The target was acylphosphatase from Dothideomycetes.

Target sequence: MSKRISFKVEGVVQGVNFRSWTEQKANGLNVTGWVKNAADGTVVGEAQGDQSALEKFVQHLNIGPQPAKVKKVDQKDIDTKDGESSFGQG

Starting minibinder, 77 residues: MLSEREKRIAERDRRRLARLLREAERSPEGKLTRAQERELFEIMDDFQRLYRKMTDEEYREYATPNMDLARRVLKYQ

Computed backbone of the complex, before any changes:
Amino acid sequence: MSKRISFKVEGVVQGVNFRSWTEQKANGLNVTGWVKNAADGTVVGEAQGDQSALEKFVQHLNIGPQPAKVKKVDQKDIDTKDGESSFGQG
Amino acid sequence: MLSEREKRIAERDRRRLARLLREAERSPEGKLTRAQERELFEIMDDFQRLYRKMTDEEYREYATPNMDLARRVLKYQ
Repeated sequence: MSKRISFKVEGVVQGVNFRSWTEQKANGLNVTGWVKNAADGTVVGEAQGDQSALEKFVQHLNIGPQPAKVKKVDQKDIDTKDGESSFGQG
Repeated sequence: MLSEREKRIAERDRRRLARLLREAERSPEGKLTRAQERELFEIMDDFQRLYRKMTDEEYREYATPNMDLARRVLKYQ
């Protein structure tokens, strides 16, 4: 039913509105979770939704907003979270 | 750094994305078919394999145009 992933995006991905762009894509797909800039220069987060929505969400992460240069997206399956109703920046 | 074979894959994928976009724009339903979605997923697998090894110049030449097309195709998903 619902699935949850953690994700990490490598490349030139900070300072290019990646977090706001990710939030917009998640909202359009009914994916909940969070995204933030990590100290190592990557963008990281968690996303939860049905499997089809998450597959599309990860496709968007592999492309990114136009100024970004995405080079790698890693994901891991993680346990689902109850009661999450939004995607935020965090 | 890409090999010559890998550059040809990226160029082929650009042509595939351009075709998918034209087909989507002409679709009366305004959506990709299942077969078109499957082809898009195959192209995205190529992105994952090739983009992590590109130089900055190769990224500008091969990745940026493909990603610009893919953003447009994804609007029909």

All structures and outcomes here came from computational prediction, and nothing was measured in a lab.

The first mutant combined A70L and L74F in binder helix 3, where A70 grazed target I63 and L74 rested against target H60 and I63. Predicted affinity stayed about level, so the starting design remained the parent sequence. L70 made fuller contact with I63, F74 kept the leucine's partners, and some contacts rearranged near target K71. Extra bulk here seemed tolerated but brought no net benefit.

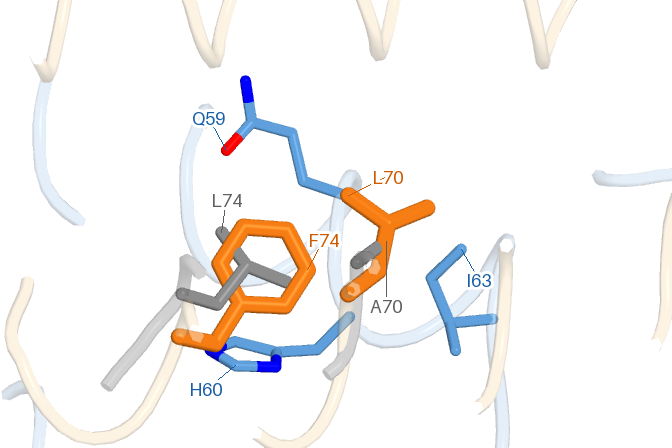
A70L and L74F, with old side chains in gray, new ones in orange, and target Q59, H60 and I63 in blue. These views use one predicted model apiece and draw its polar contacts as dashes; a bond that most other predictions lack is treated as absent in the text.

Next came D68N, at a helix 3 position that only brushed target Q66. The modelled interface was essentially unchanged, and the edit was dropped. The asparagine was just as peripheral as the aspartate, suggesting that the negative charge mattered little.

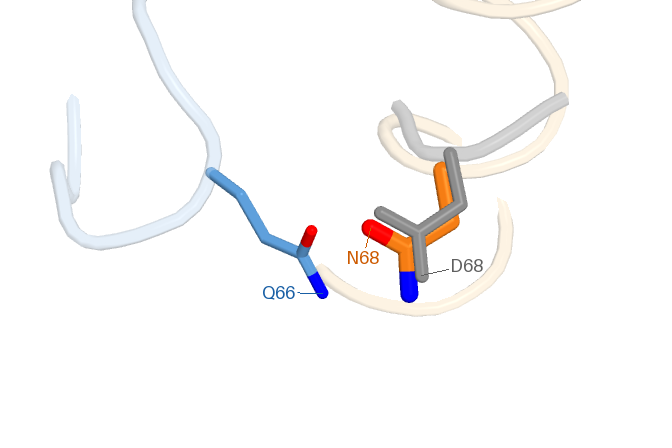
The D68N edit beside target Q66.

In helix 2, F41Y added a hydroxyl to a ring that lay against target Q59. There was no appreciable predicted gain or loss, and the parent sequence stood. The tyrosine also lay against Q59, apparently without finding a useful partner for its hydroxyl.

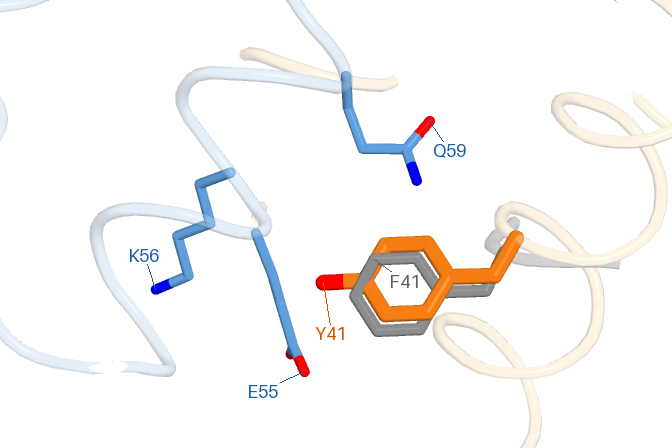
F41Y with target E55, K56 and Q59.

F41R replaced that same ring next to target Q59 with a long, positively charged side chain. This was predicted to strengthen binding, and the mutant became the parent sequence. R41 formed a salt bridge with target E55, while binder Y59 and A70 settled against target V70 and I63, respectively. Arginine probably helped by pairing with an acidic group whose charge neither aromatic residue could complement.

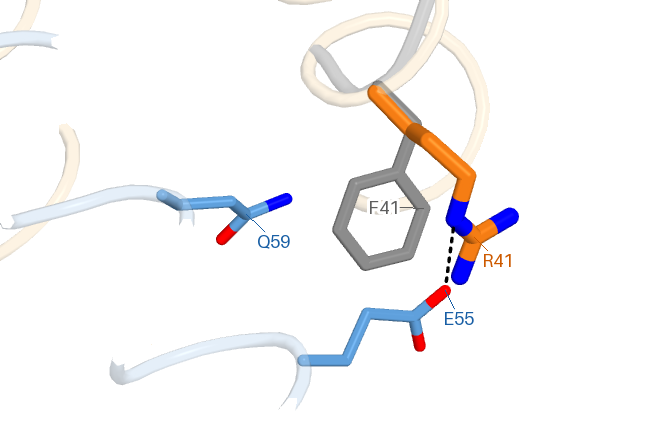
F41R alongside target E55 and Q59.

Q48V removed a helix 2 glutamine that both touched and hydrogen-bonded to target N62. Predicted affinity hardly moved, so Q48 stayed. Valine preserved the contact without the hydrogen bond, and binder Y51 picked up target N62 and K72. However, binder R41 lost its salt bridge and some packing loosened elsewhere, so the changes may have cancelled out.

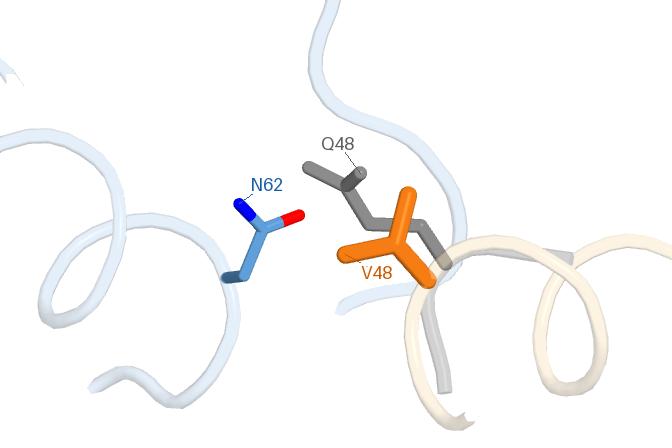
Q48V next to target N62.

M44Y and Y51W were tried together in helix 2. M44 had been nestled against target Q59 and I63, whereas Y51 skimmed target V70 and K71. The modelled interface deteriorated sharply, and the pair was discarded. Y44 retained the methionine's partners and W51 reached target N62 and V70, but the bridge from binder R41 to target E55 disappeared. The larger side chains may have shifted the helix, though the blame could not be assigned to either edit.

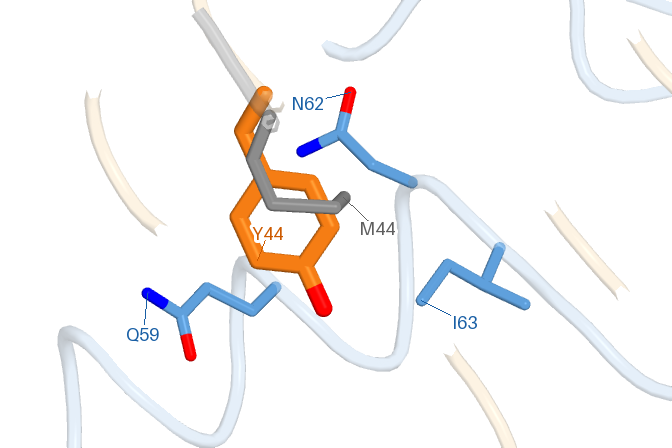
M44Y among target Q59, N62 and I63.

R71M changed a helix 3 arginine that hydrogen-bonded to the target backbone at I63, G64 and P65 and leaned on I63 and Q66. The result was a large predicted loss, leaving R71 in place. Methionine kept only the I63 contact, and binder A70 came away from that residue. Backbone carbonyls at the end of a helix are good partners for arginine's guanidinium group, and methionine's inability to donate side-chain hydrogen bonds was the likely problem.

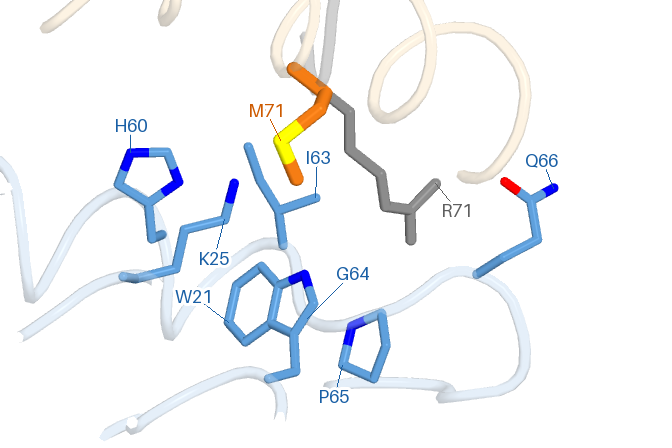
R71M with nearby target residues, including I63, G64, P65 and Q66.

Another mutant paired Y51D with R71M, altering both the light touch on target V70 and K71 and the hydrogen bonds around target G64. Predicted affinity fell steeply, and neither edit was kept. The binder could not be placed reliably, so there were no new contacts to interpret. Since R71M alone had already caused a large predicted loss, this said little about aspartate at position 51.

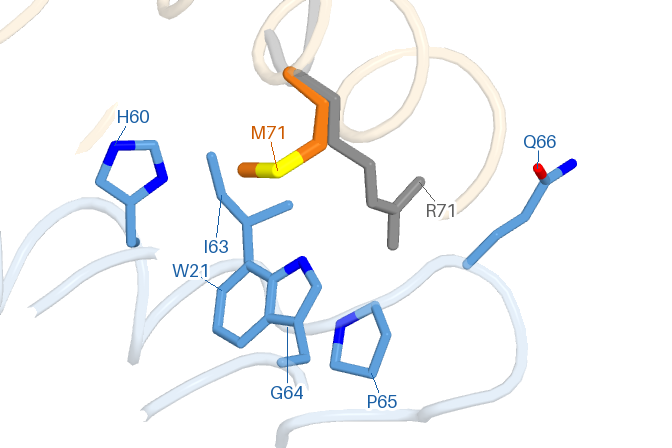
R71M near target I63, G64, P65 and Q66, with the mutant laid onto the parent sequence's pose.

M44A and R52K, both in helix 2, shortened the methionine lying on target Q59 and I63 and replaced an arginine pressed against the similarly charged target K72. The pair was predicted to weaken binding greatly and was set aside. A44 scarcely reached Q59 and no longer met I63, while K52 only grazed target K71. Lost hydrophobic packing at position 44 was a plausible cause, although the edits were not tested separately.

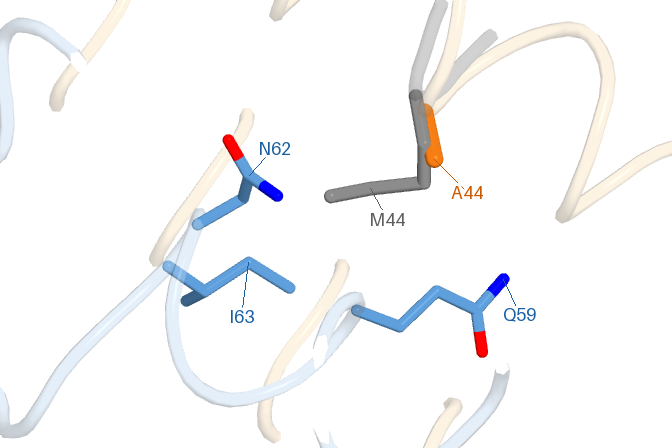
M44A facing target Q59, N62 and I63.

M44Q with L74G altered residues on different helices that shared target I63, with M44 also touching Q59 and L74 also touching H60. A large predicted loss followed, and the parent sequence was retained. No dependable binding arrangement emerged. Glutamine is more polar than methionine, and glycine both removes a side chain and tends to destabilize helices, so either could have undermined the packing around I63.

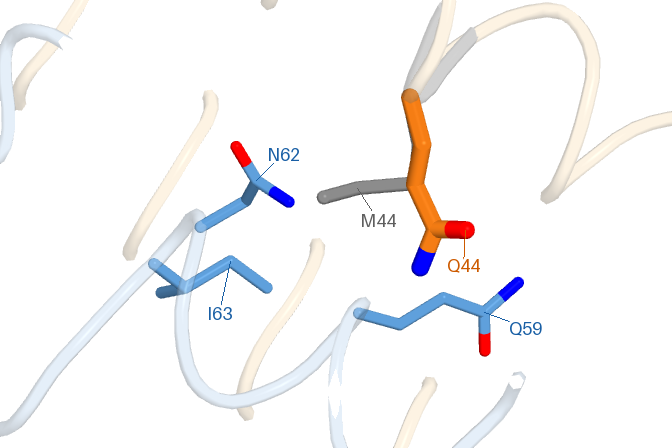
M44Q near target Q59, N62 and I63, with the mutant superimposed on the parent sequence's pose.

Y59W enlarged a helix 3 tyrosine that lay along target strand residues K69, V70 and K71 and hydrogen-bonded to the V70 backbone. Predicted affinity fell, so the tyrosine stayed. Tryptophan still touched the lysines but lost the interactions with V70, and the backbone hydrogen bond between binder M54 and target K71 also vanished. This site appeared to need a well-placed hydroxyl as well as a ring.

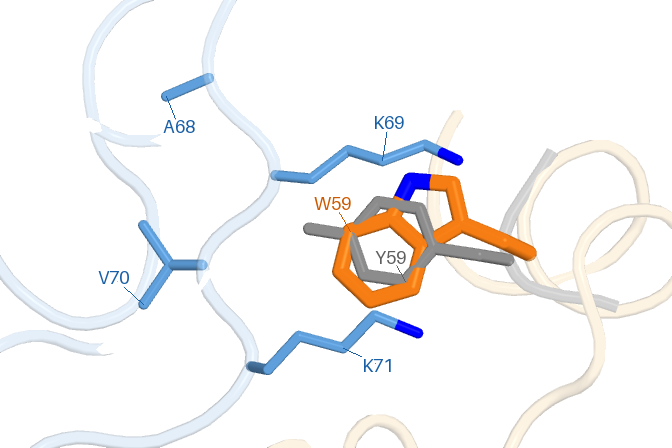
Y59W against target A68, K69, V70 and K71.

Y51I and L74V put branched aliphatic residues where tyrosine had skimmed target V70 and K71 and leucine had covered target H60 and I63. The modelled interface deteriorated, and the mutant was not carried forward. I51 rested on target K71, V74 reached only H60, and binder E37 gained a salt bridge with target K56. Valine's shorter reach or lower helix propensity may have been costly, but its effect was not isolated.

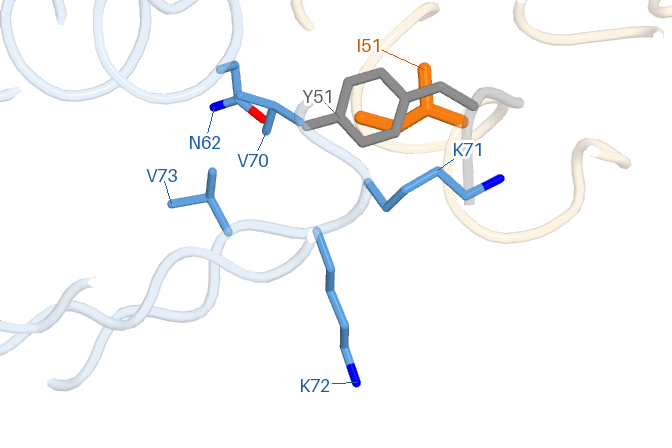
Y51I with target N62, V70, K71, K72 and V73.

Y51V and M67A trimmed that same loosely engaged tyrosine and a helix 3 methionine that touched target I63. Predicted affinity rose, and both edits entered the parent sequence. V51 sat against target K71 and made a backbone hydrogen bond with it, while A67 still contacted I63. The close approach of like charges between binder R52 and target K72 eased, though binder Y59 and L74 gave up some packing. Smaller side chains may have let the binder seat more comfortably, with the credit belonging to the pair.

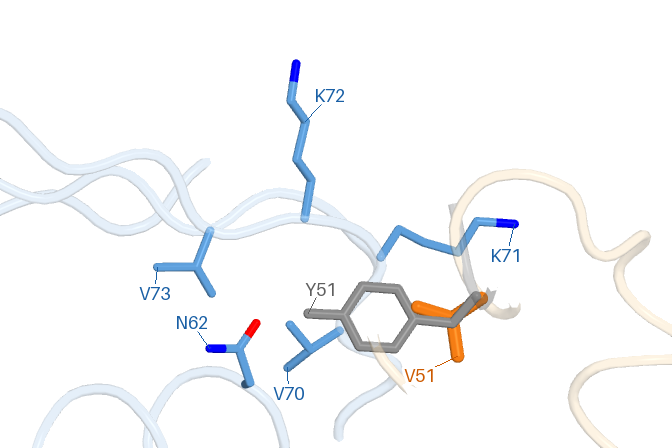
Y51V beside target N62 and the stretch from V70 to V73.

Q48V was then tried in this background, where the glutamine touched target N62 without hydrogen-bonding to it. This time the modelled interface improved, and V48 joined the parent sequence. Valine simply kept the N62 contact, so the contacts did not explain the gain. One possibility was that the glutamine no longer had a hydrogen bond to sacrifice, making a compact nonpolar residue a better trade.

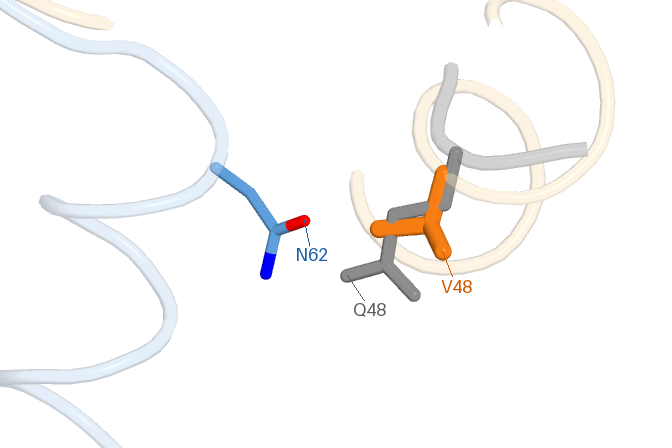
The Q48V edit and target N62.

F47Y and Y59E changed a helix 2 phenylalanine on target I63 and the tyrosine that lay across target K69 and K71 while bonding to the V70 backbone. Together they were predicted to weaken binding severely, and both were rejected. Y47 stayed on I63. E59 formed a salt bridge with target K71 but lost K69 and V70, and binder R71 released the target P65 backbone. As with Y59W, losing the tyrosine's hydrogen bond probably hurt, although F47Y may have contributed.

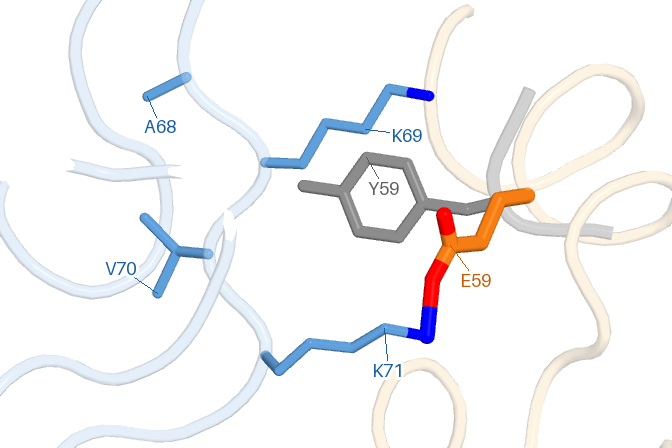
Y59E alongside target A68, K69, V70 and K71.

At the binder's C-terminus, K75E was combined with Q77F. K75, in helix 3, had no consistent target partner, while Q77 in the tail touched target K56 and hydrogen-bonded to Q59. The pair gave a predicted gain and was adopted into the parent sequence. E75 formed a salt bridge with target K25, and F77 lay against K56 and Q59. Binder M44 also met Q59, while binder R71 lost its bond to target P65. The new charge pair and aromatic packing could each have helped offset the lost hydrogen bonds.

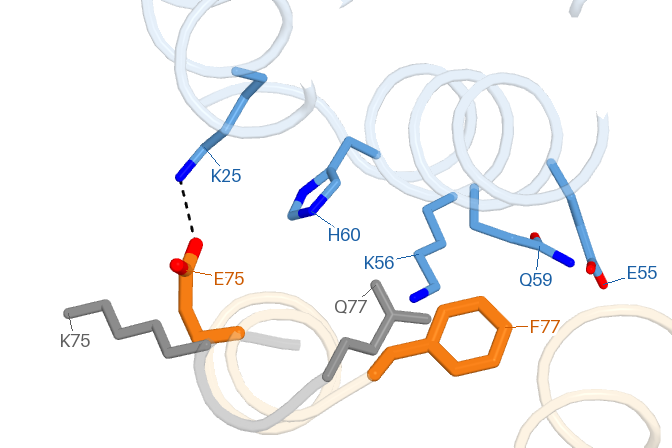
K75E and Q77F with target K25, E55, K56, Q59 and H60.

A67L put a larger side chain where the helix 3 alanine touched target I63. Predicted affinity fell a long way, so alanine was retained. Leucine still contacted I63, but binder F47 lost its hold there, and binder Y59 lost both its bond to target V70 and its packing on target K71. Although binder R71 and L74 regained some contacts, the leucine seemed to act as a wedge that displaced its neighbours.

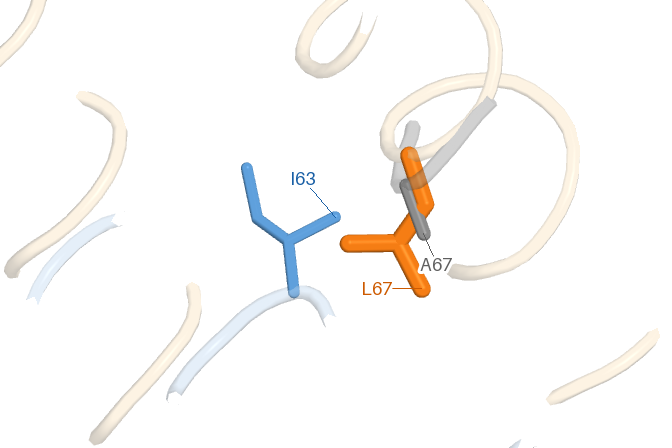
A67L next to target I63.

R41H and V51L changed the helix 2 residues that paired with target E55 and engaged target K71, respectively. The modelled interface deteriorated badly, and the parent sequence stayed as it was. H41 merely brushed target Q59, while L51 touched K71 without the backbone hydrogen bond. A new salt bridge from binder D56 to K71 did not compensate. Histidine was probably too short and too weakly charged to replace arginine, though the leucine could also have been responsible.

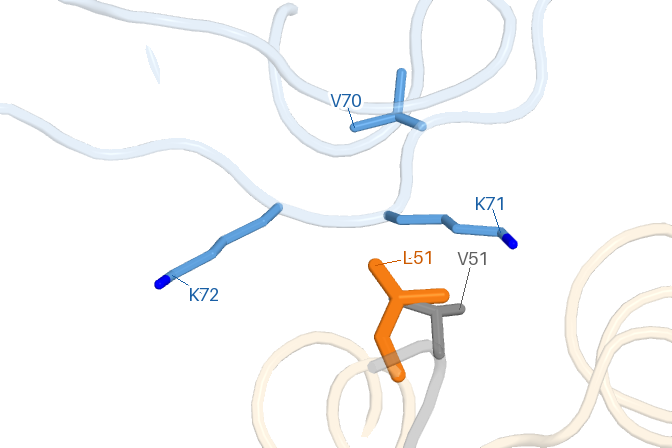
V51L facing target V70, K71 and K72.

The best design overall carried F41R, Q48V, Y51V, M67A, K75E and Q77F. It showed a large predicted gain over the start, and its interface was modelled with confidence.

Final sequence: MLSEREKRIAERDRRRLARLLREAERSPEGKLTRAQERELREIMDDFVRLVRKMTDEEYREYATPNADLARRVLEYF

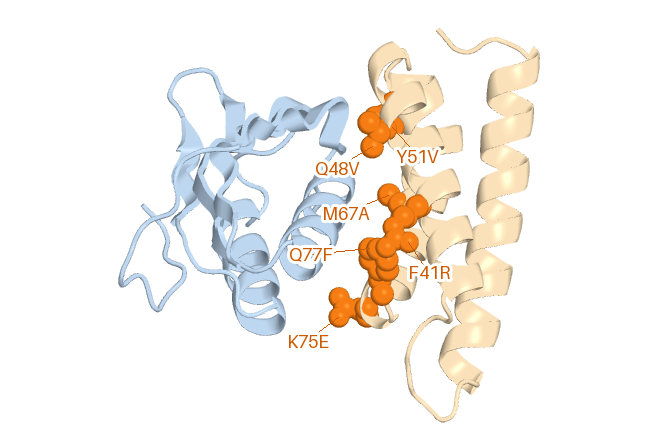
The whole final complex, with the target in pale blue, the binder in pale orange, and side chains that differ from the start as orange spheres.

For this target, the predictions favored a closely fitted nonpolar surface around I63, supplied by binder M44, F47, A67 and A70. Nearby, binder V48 covered target N62, and binder L74 covered target Q59 and H60. They also favored hydrogen bonds to the target backbone, from an arginine at binder position 71 to the loop at G64 and from a tyrosine at binder position 59 to the strand at V70. Single edits supported both choices. A compact valine at binder position 51, together with M54, held target K71.

Around the edges, the predictions preferred complementary charges, with binder R41 opposite target E55 and binder E75 opposite target K25. The latter was tested only together with F77, which lay on target K56 and Q59. They argued against replacing binder R71 or Y59, even for a new salt bridge at position 59, and against putting leucine in place of the small residue at 67. Changing binder M44 or shrinking L74 also accompanied predicted losses every time, though always alongside a second edit.